User: The target is bacterial small ribosomal subunit protein uS9.

Target sequence: MPKENNKNTTEEIKVEDPKKKKPLKKGFISGTGRRKTATASVFLWQSKGDFIVNDKPIKEYFPSEVDQLEWVRPFHSVGIAHPEAKFSASIKVAGSGKTGQLGAVMHGISRALAKISEENQIALRKDGLLTRDSRMVERKKYFLHKARKRPQYSKR

Starting minibinder: DEALIFKLYQLLDEMFEIVEEGRSPEEFERLAREFERLAAQGPVPEKVKEMYAYILELYEEANQ

Predicted structure:
């Protein structure tokens, strides 16, 4: 008859446990947002998790109820009613005041979402969520070169 | 330091954009060297290192 000591025998640690190679981390998309002098770097994962702005939950960083409605607007534009149930994000923002920062965050979220699909891009553009700045990257650098240049990795 | 970490995130964002737009490898490699130089100056959160590794994988795939 088997004896179970769960609290003392939790050593089924496999070297290739699933948390080491999380599919979510390989799925992030980034977008830069700008408003006035504020700049936001938004990194968006398509899996449930926390929305973090400058190491604080987004609801703590932007605590007003109006702010909550603003940053979810890009998700609503692409048909996602509850972004916190399907997405997570890491956001770093600086510059201007909180109002400008919120605008930068919204713009960054919109740009990241637009990279997911053309449908998202069309919807976001129609709602004016992508029109903060004139786009400077309309030219295409197709086939820049097939040269095999080895990038320097941090492990080197 | 907060300023260091903020700059690292900006570099990751720029490198992602370079890969996504298919811009020159020289631009990417310049930013990657800057990232590594700054990351050596202090403790870097593990999440930031993992994000960098992911972007390097994207870069290799785009140039193959």
């Amino acid at each position: 008859m088997p004896k179970e000591n769960n609290k003392n025998t939790t050593e089924e640690i496999k070297v290739e446990d699933p948390k080491k190679k999380k599919p979510l981390k390989k799925g992030f998309i980034s977008g830069t947002g700008r408003r006035k002098t504020a700049t936001a770097s938004v990194f968006l994962w398509q899996s449930k998790g926390d929305f973090i702005v400058n190491d604080k939950p987004i609801k703590e960083y932007f605590p007003s109820e109006v702010d909550q409605l603003e940053w979810v607007r890009p998700f609503h534009s692409v048909g996602i009613a509850h972004p916190e149930a399907k997405f997570s994000a890491s956001i770093k923002v600086a510059g201007s005041g909180k109002t400008g920062q919120l605008g930068a965050v919204m713009h960054g979220i919109s740009r990241a979402l637009a990279k997911i699909s053309e449908e998202n891009q069309i919807a976001l553009r129609k709602d004016g969520l992508l029109t903060r700045d004139s786009r400077m990257v309309e030219r295409k650098k197709y086939f820049l070169h097939k040269a095999r240049k080895r990038p320097q990795y941090s492990k080197r | 330091d907060e300023a260091l970490i903020f700059k690292l995130y900006q570099l990751l964002d720029e490198m992602f954009e370079i890969v996504e737009e298919g811009r020159s490898p020289e631009e990417f490699e310049r930013l990657a060297r800057e990232f590594e130089r700054l990351a050596a100056q202090g403790p870097v959160p593990e999440k930031v290192k993992e994000m960098y590794a992911y972007i390097l994988e994207l870069y290799e795939e785009a140039n193959q």

Advisor: All structures here, and all verdicts on whether binding rises, falls or holds, are computed rather than measured.

User: What does E17->F do in the binder's first helix?

Advisor: Predicted binding is greatly reduced. E17 only grazes target T32 and R111, yet with phenylalanine the binder cannot be placed reliably. An acidic side chain may suit these basic surroundings, though such light contacts hardly explain so large a loss.

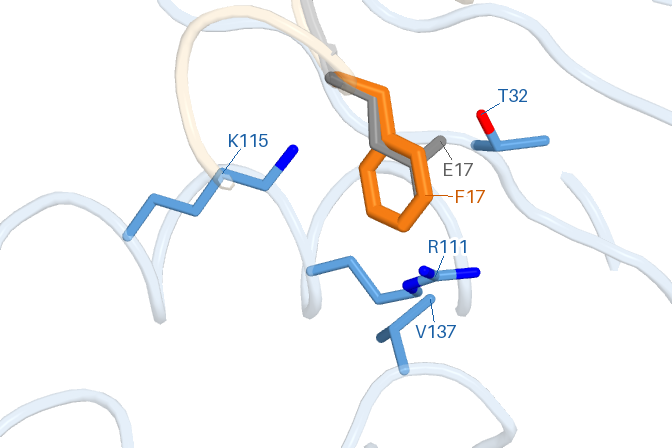
E17->F is overlaid on the parent's pose, with the old side chain gray, the new one orange, and target T32, R111 and K115 blue. In every panel, a dashed line is a polar contact in that particular model; a bond that most other predictions lack is treated as absent in the text.

User: What about M51->Y, in helix 3?

Advisor: Computed binding goes down sharply. M51 nestles against the target's aromatic F28, F43 and W45, whereas tyrosine meets target K115 in a different binding arrangement. Flexible, nonpolar methionine probably fits that cluster in a way a rigid ring cannot.

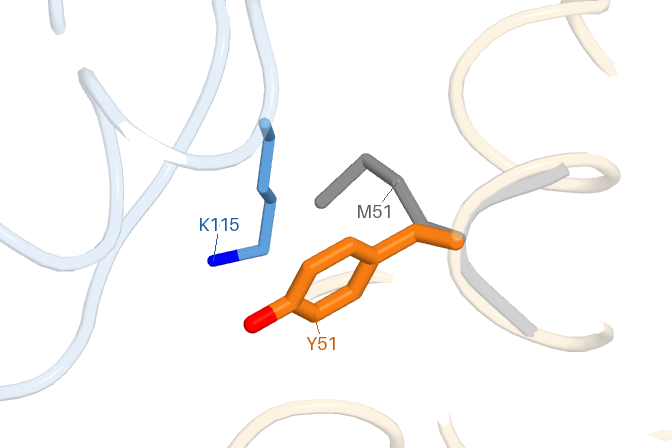
M51->Y is shown with target K115, the old binder overlaid on the new pose.

User: And D13->A, in helix 1?

Advisor: Predicted affinity is higher, and this candidate becomes the parent. D13 hydrogen-bonds to target S30, T32 and S41 and lies against F43; alanine only brushes them, and the binder shifts. Those bonds may not repay the cost of stripping water from a charge held so close to the helix.

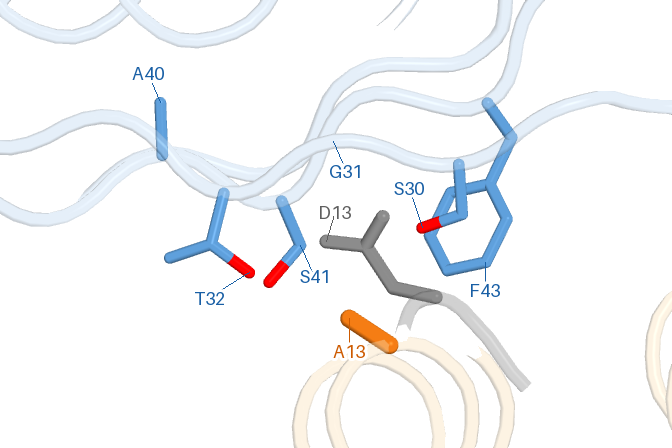
D13->A is shown with target S30, T32, S41 and F43.

User: How does Y9->I fare in the same helix?

Advisor: It is predicted to diminish binding severely. Both side chains contact target F43 and K92, but the pose moves and binder K47 loses its hydrogen bond to target S90. Branched isoleucine seems a poor substitute for a broad, flat ring.

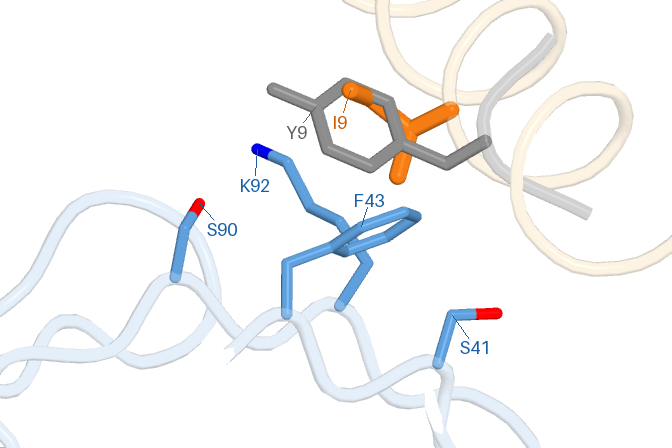
Y9->I appears beside target F43, S90 and K92.

User: Suppose E21->A in helix 1 joins L58->Q and E60->G in helix 3?

Advisor: Predicted affinity is much lower. Position 21 loses a faint contact with target M136, while 58 and 60 have no lasting target contact before or after. Binder E20 even gains a salt bridge to target K115, so the contacts leave the loss unexplained. Glycine or the missing leucine might destabilize helix 3.

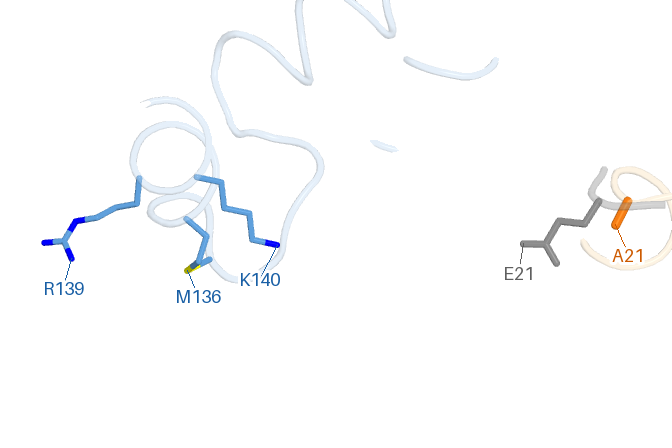
E21->A is drawn with target M136, R139 and K140.

User: What if L58->Q comes with A62->K and Q64->L, at the binder's C-terminal end?

Advisor: Again computed binding goes far down. None of these positions steadily touches the target in either design, and the same E20 salt bridge appears. Both candidates share L58->Q, which makes it a suspect, but neither isolates it.

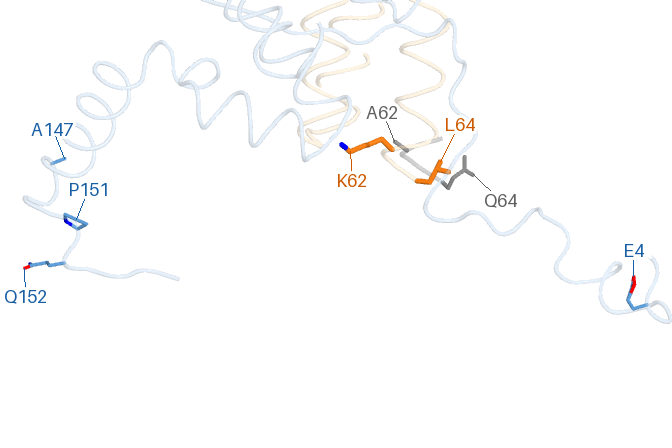
Q64->L and A62->K are shown with target A147, P151 and Q152.

User: What happens with E20->Y, in helix 1?

Advisor: Predicted binding is improved, making this the new parent. Glutamate only skims target K140, whereas tyrosine rests against target K115, which binder F16 also reaches in the adjusted pose. The rings plausibly cover the hydrocarbon portion of that lysine.

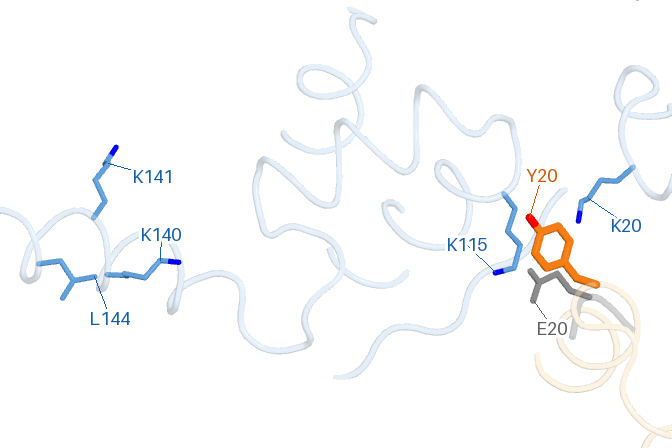
E20->Y appears with target K115, K140 and K141.

User: And F16->Y, one helical turn away?

Advisor: Predicted binding is essentially unchanged, so the parent stays. Despite a shift in pose, either ring lies against target F28, I29, S30 and K115. The hydroxyl apparently adds little.

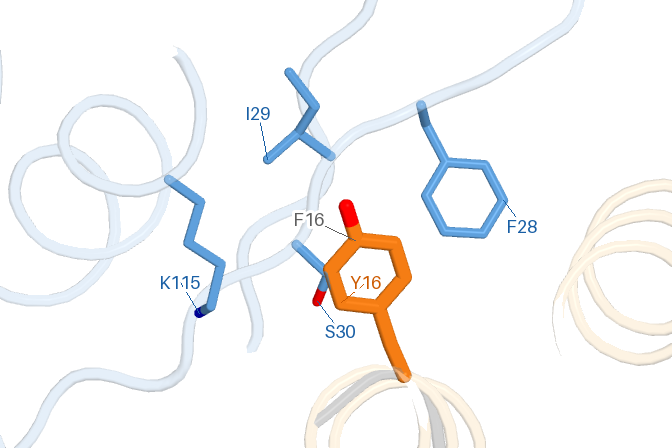
F16->Y is overlaid in the new pose beside target F28, I29, S30 and K115.

User: What does removing a hydroxyl through Y20->F do?

Advisor: Computed binding holds about level, and Y20 is retained. Phenylalanine keeps the contact with target K115, suggesting that the ring is what counts here.

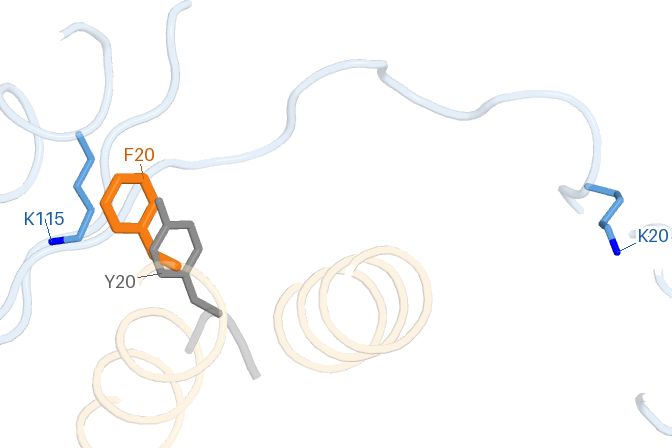
Y20->F is drawn with target K20 and K115.

User: Back in helix 3, how about M51->Q?

Advisor: Predicted affinity is far lower. Methionine's fit against target F28, F43 and W45 gives way to a complex with no dependable pose. Glutamine is similar in length and flexibility, so its polar amide is the likely mismatch with this aromatic patch.

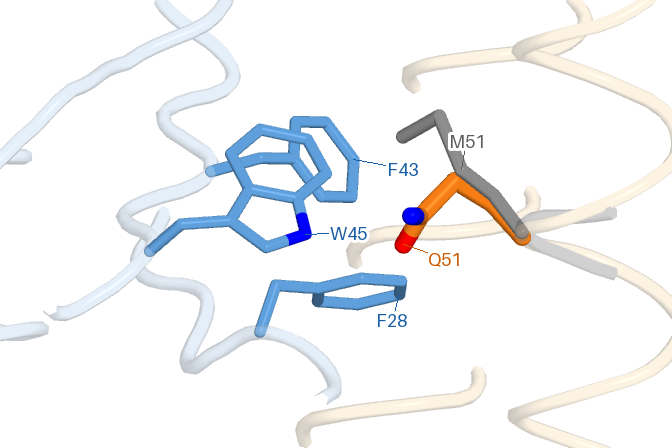
M51->Q is overlaid on the parent's pose beside target F28, F43 and W45.

User: What about E17->Y and Y20->F in helix 1, plus E61->N in helix 3?

Advisor: Predicted affinity is about the same, and none is kept. Position 17 gives up the parent's salt bridges to target R111 and K115, F20 still meets K115, and 61 stays off the interface. Binder Y9 replaces K47 as the hydrogen-bond partner of target S90. Either the salt bridges are dispensable here or other changes offset their loss.

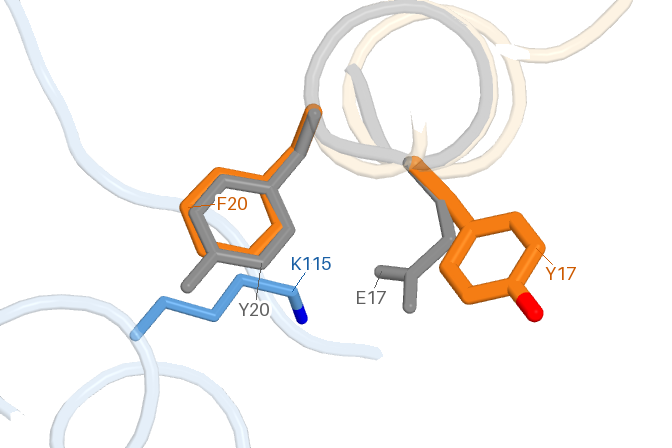
Y20->F and E17->Y are overlaid in the new pose with target K115.

User: And F6->Q and L12->A in helix 1, with L58->F in helix 3?

Advisor: Together they leave predicted binding roughly unchanged, so the parent stands. F6 lies across target K92, V93 and A94; glutamine keeps the K92 contact and hydrogen-bonds to target N54 and the V93 backbone. A12 still touches target F43, F58 newly reaches target P23 and L24, and binder Y9 again takes over the S90 bond. Gains and losses may cancel.

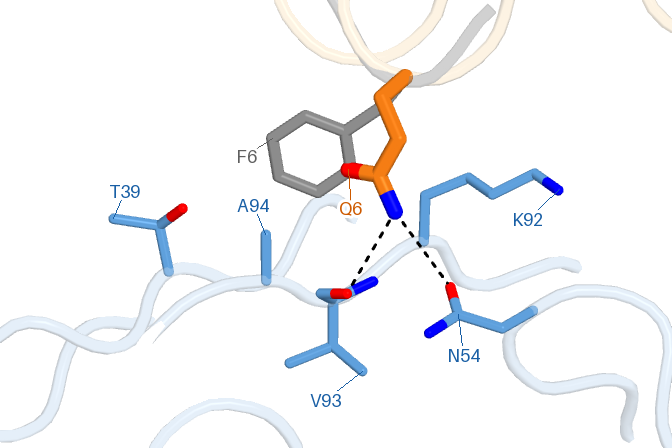
F6->Q is shown with target N54, K92, V93 and A94.

User: How do I5->M and F16->Y in helix 1 fare alongside K47->L in helix 3?

Advisor: This candidate is predicted to boost binding, and all three mutations enter the parent. Position 5 still only grazes target K92, and 16 keeps its partners. L47 stays against target W45 but cannot hydrogen-bond to S90; binder Y9 makes that bond and settles against target S90 and I91. Leucine may suit the tryptophan better than lysine does. However, K47->L is not isolated, and both F16->Y and the Y9 bond appear in earlier candidates without a gain.

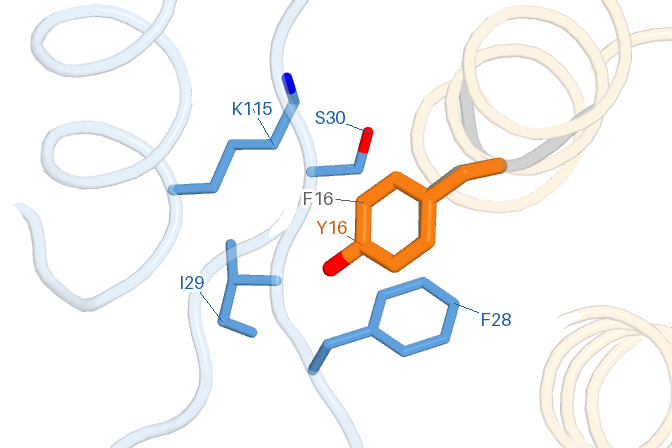
F16->Y appears with target F28, I29, S30 and K115, the old binder overlaid on the new pose.

User: What does E57->L do in helix 3?

Advisor: Computed binding stays about where it is, and E57 remains. The pose shifts, but neither side chain makes a sustained target contact, so leucine seems to have nothing to cover.

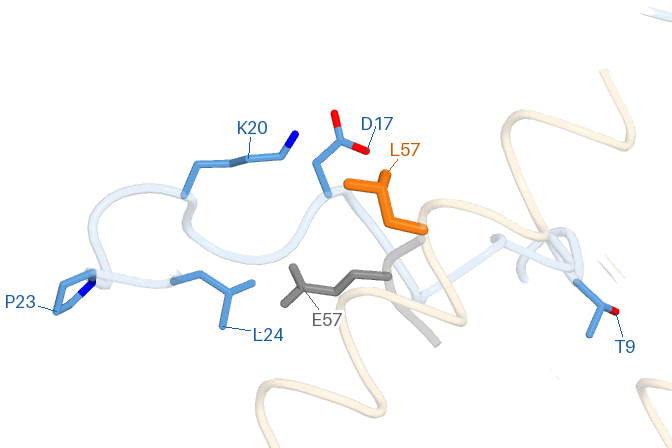
E57->L is drawn with target K20, P23 and L24.

User: And A13->E, in helix 1?

Advisor: Predicted affinity is similar, so alanine stays. A13 now rests on target F43, while glutamate reaches target G31 and T32 and hydrogen-bonds to the T32 backbone. Negative charge is therefore tolerated, perhaps because glutamate carries it farther out than aspartate.

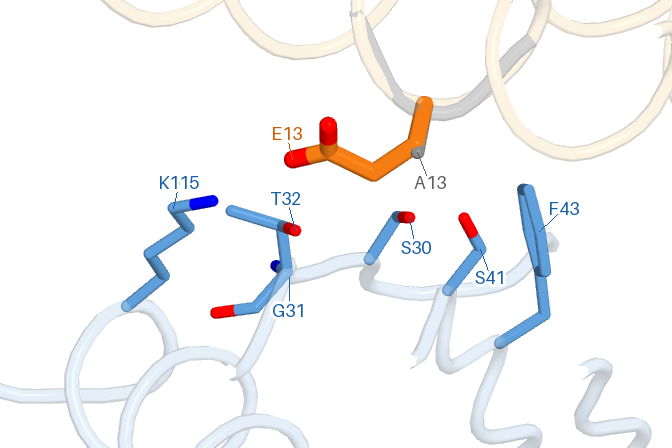
A13->E is shown with target G31, T32 and F43.

User: What about its neighbor, L12->M?

Advisor: Predicted binding is effectively unchanged, and the parent keeps leucine. Both side chains lean on target F43, consistent with an even exchange of similarly sized hydrophobic groups.

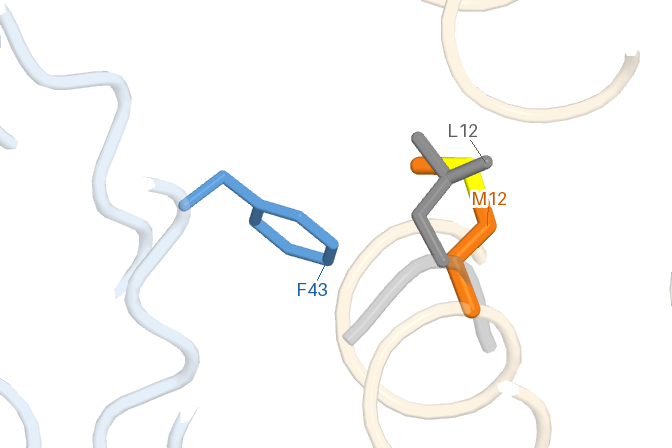
L12->M appears beside target F43.

User: Suppose helix 1 takes F6->M, Y9->I and E21->R together?

Advisor: Computed binding goes down steeply. M6 loses target V93, and I9 loses target I91 and S90, including the hydrogen bond. Position 21 trades contact with target M136 for a positive charge near target R111, and binder A13 comes away from F43. Y9->I is damaging alone and probably contributes, while charge repulsion may add to it.

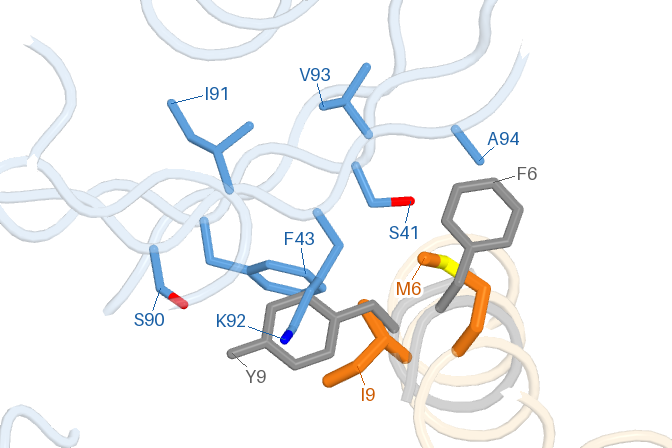
Y9->I and F6->M are shown with target F43, S90, I91, K92, V93 and A94.

User: How does E57->W fare in helix 3?

Advisor: Predicted affinity hardly moves, and the mutation is not adopted. Glutamate has no steady partner, and even bulky tryptophan only brushes the target's loop residues K22 and P23.

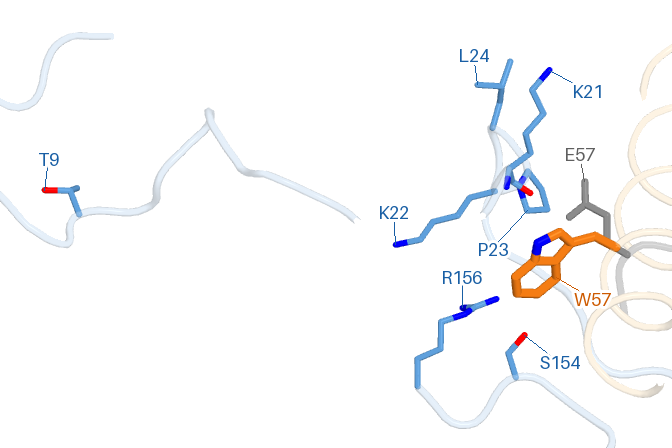
E57->W is drawn with target K21, K22, P23 and L24.

User: Which design is best overall?

Advisor: The one carrying I5->M, D13->A, F16->Y, E20->Y and K47->L. Its predicted affinity is far higher than the starting binder's, and its interface is modelled with confidence.

Final sequence: DEALMFKLYQLLAEMYEIVYEGRSPEEFERLAREFERLAAQGPVPELVKEMYAYILELYEEANQ

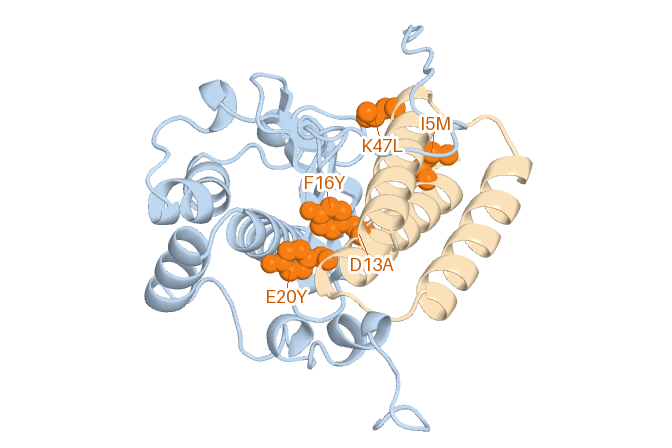
The final complex shows the target in pale blue, the binder in pale orange, and side chains that differ from the start as orange spheres.

User: What does this target want from a binder?

Advisor: The predictions favor a largely nonpolar face, built from helices 1 and 3, over target F28, F43 and W45. Binder position 51 is best served by flexible, hydrophobic methionine, flanked by L47, Y54 and I55. Position 9 favors tyrosine, which spans target F43 and K92 and hydrogen-bonds to S90. At binder 16 and 20, either phenylalanine or tyrosine can cover target K115. Position 12 accepts leucine or methionine, and 13 does better with alanine than aspartate, with glutamate also tolerated. Binder F6 and the salt-bridging E17 extend the interface, though each is replaceable in some combinations.

The predictions argue against tyrosine or glutamine at 51, isoleucine at 9 and, at least in the starting binder, phenylalanine at 17. Glutamine at 58 and arginine at 21 also look risky, although that evidence comes only from combined mutations.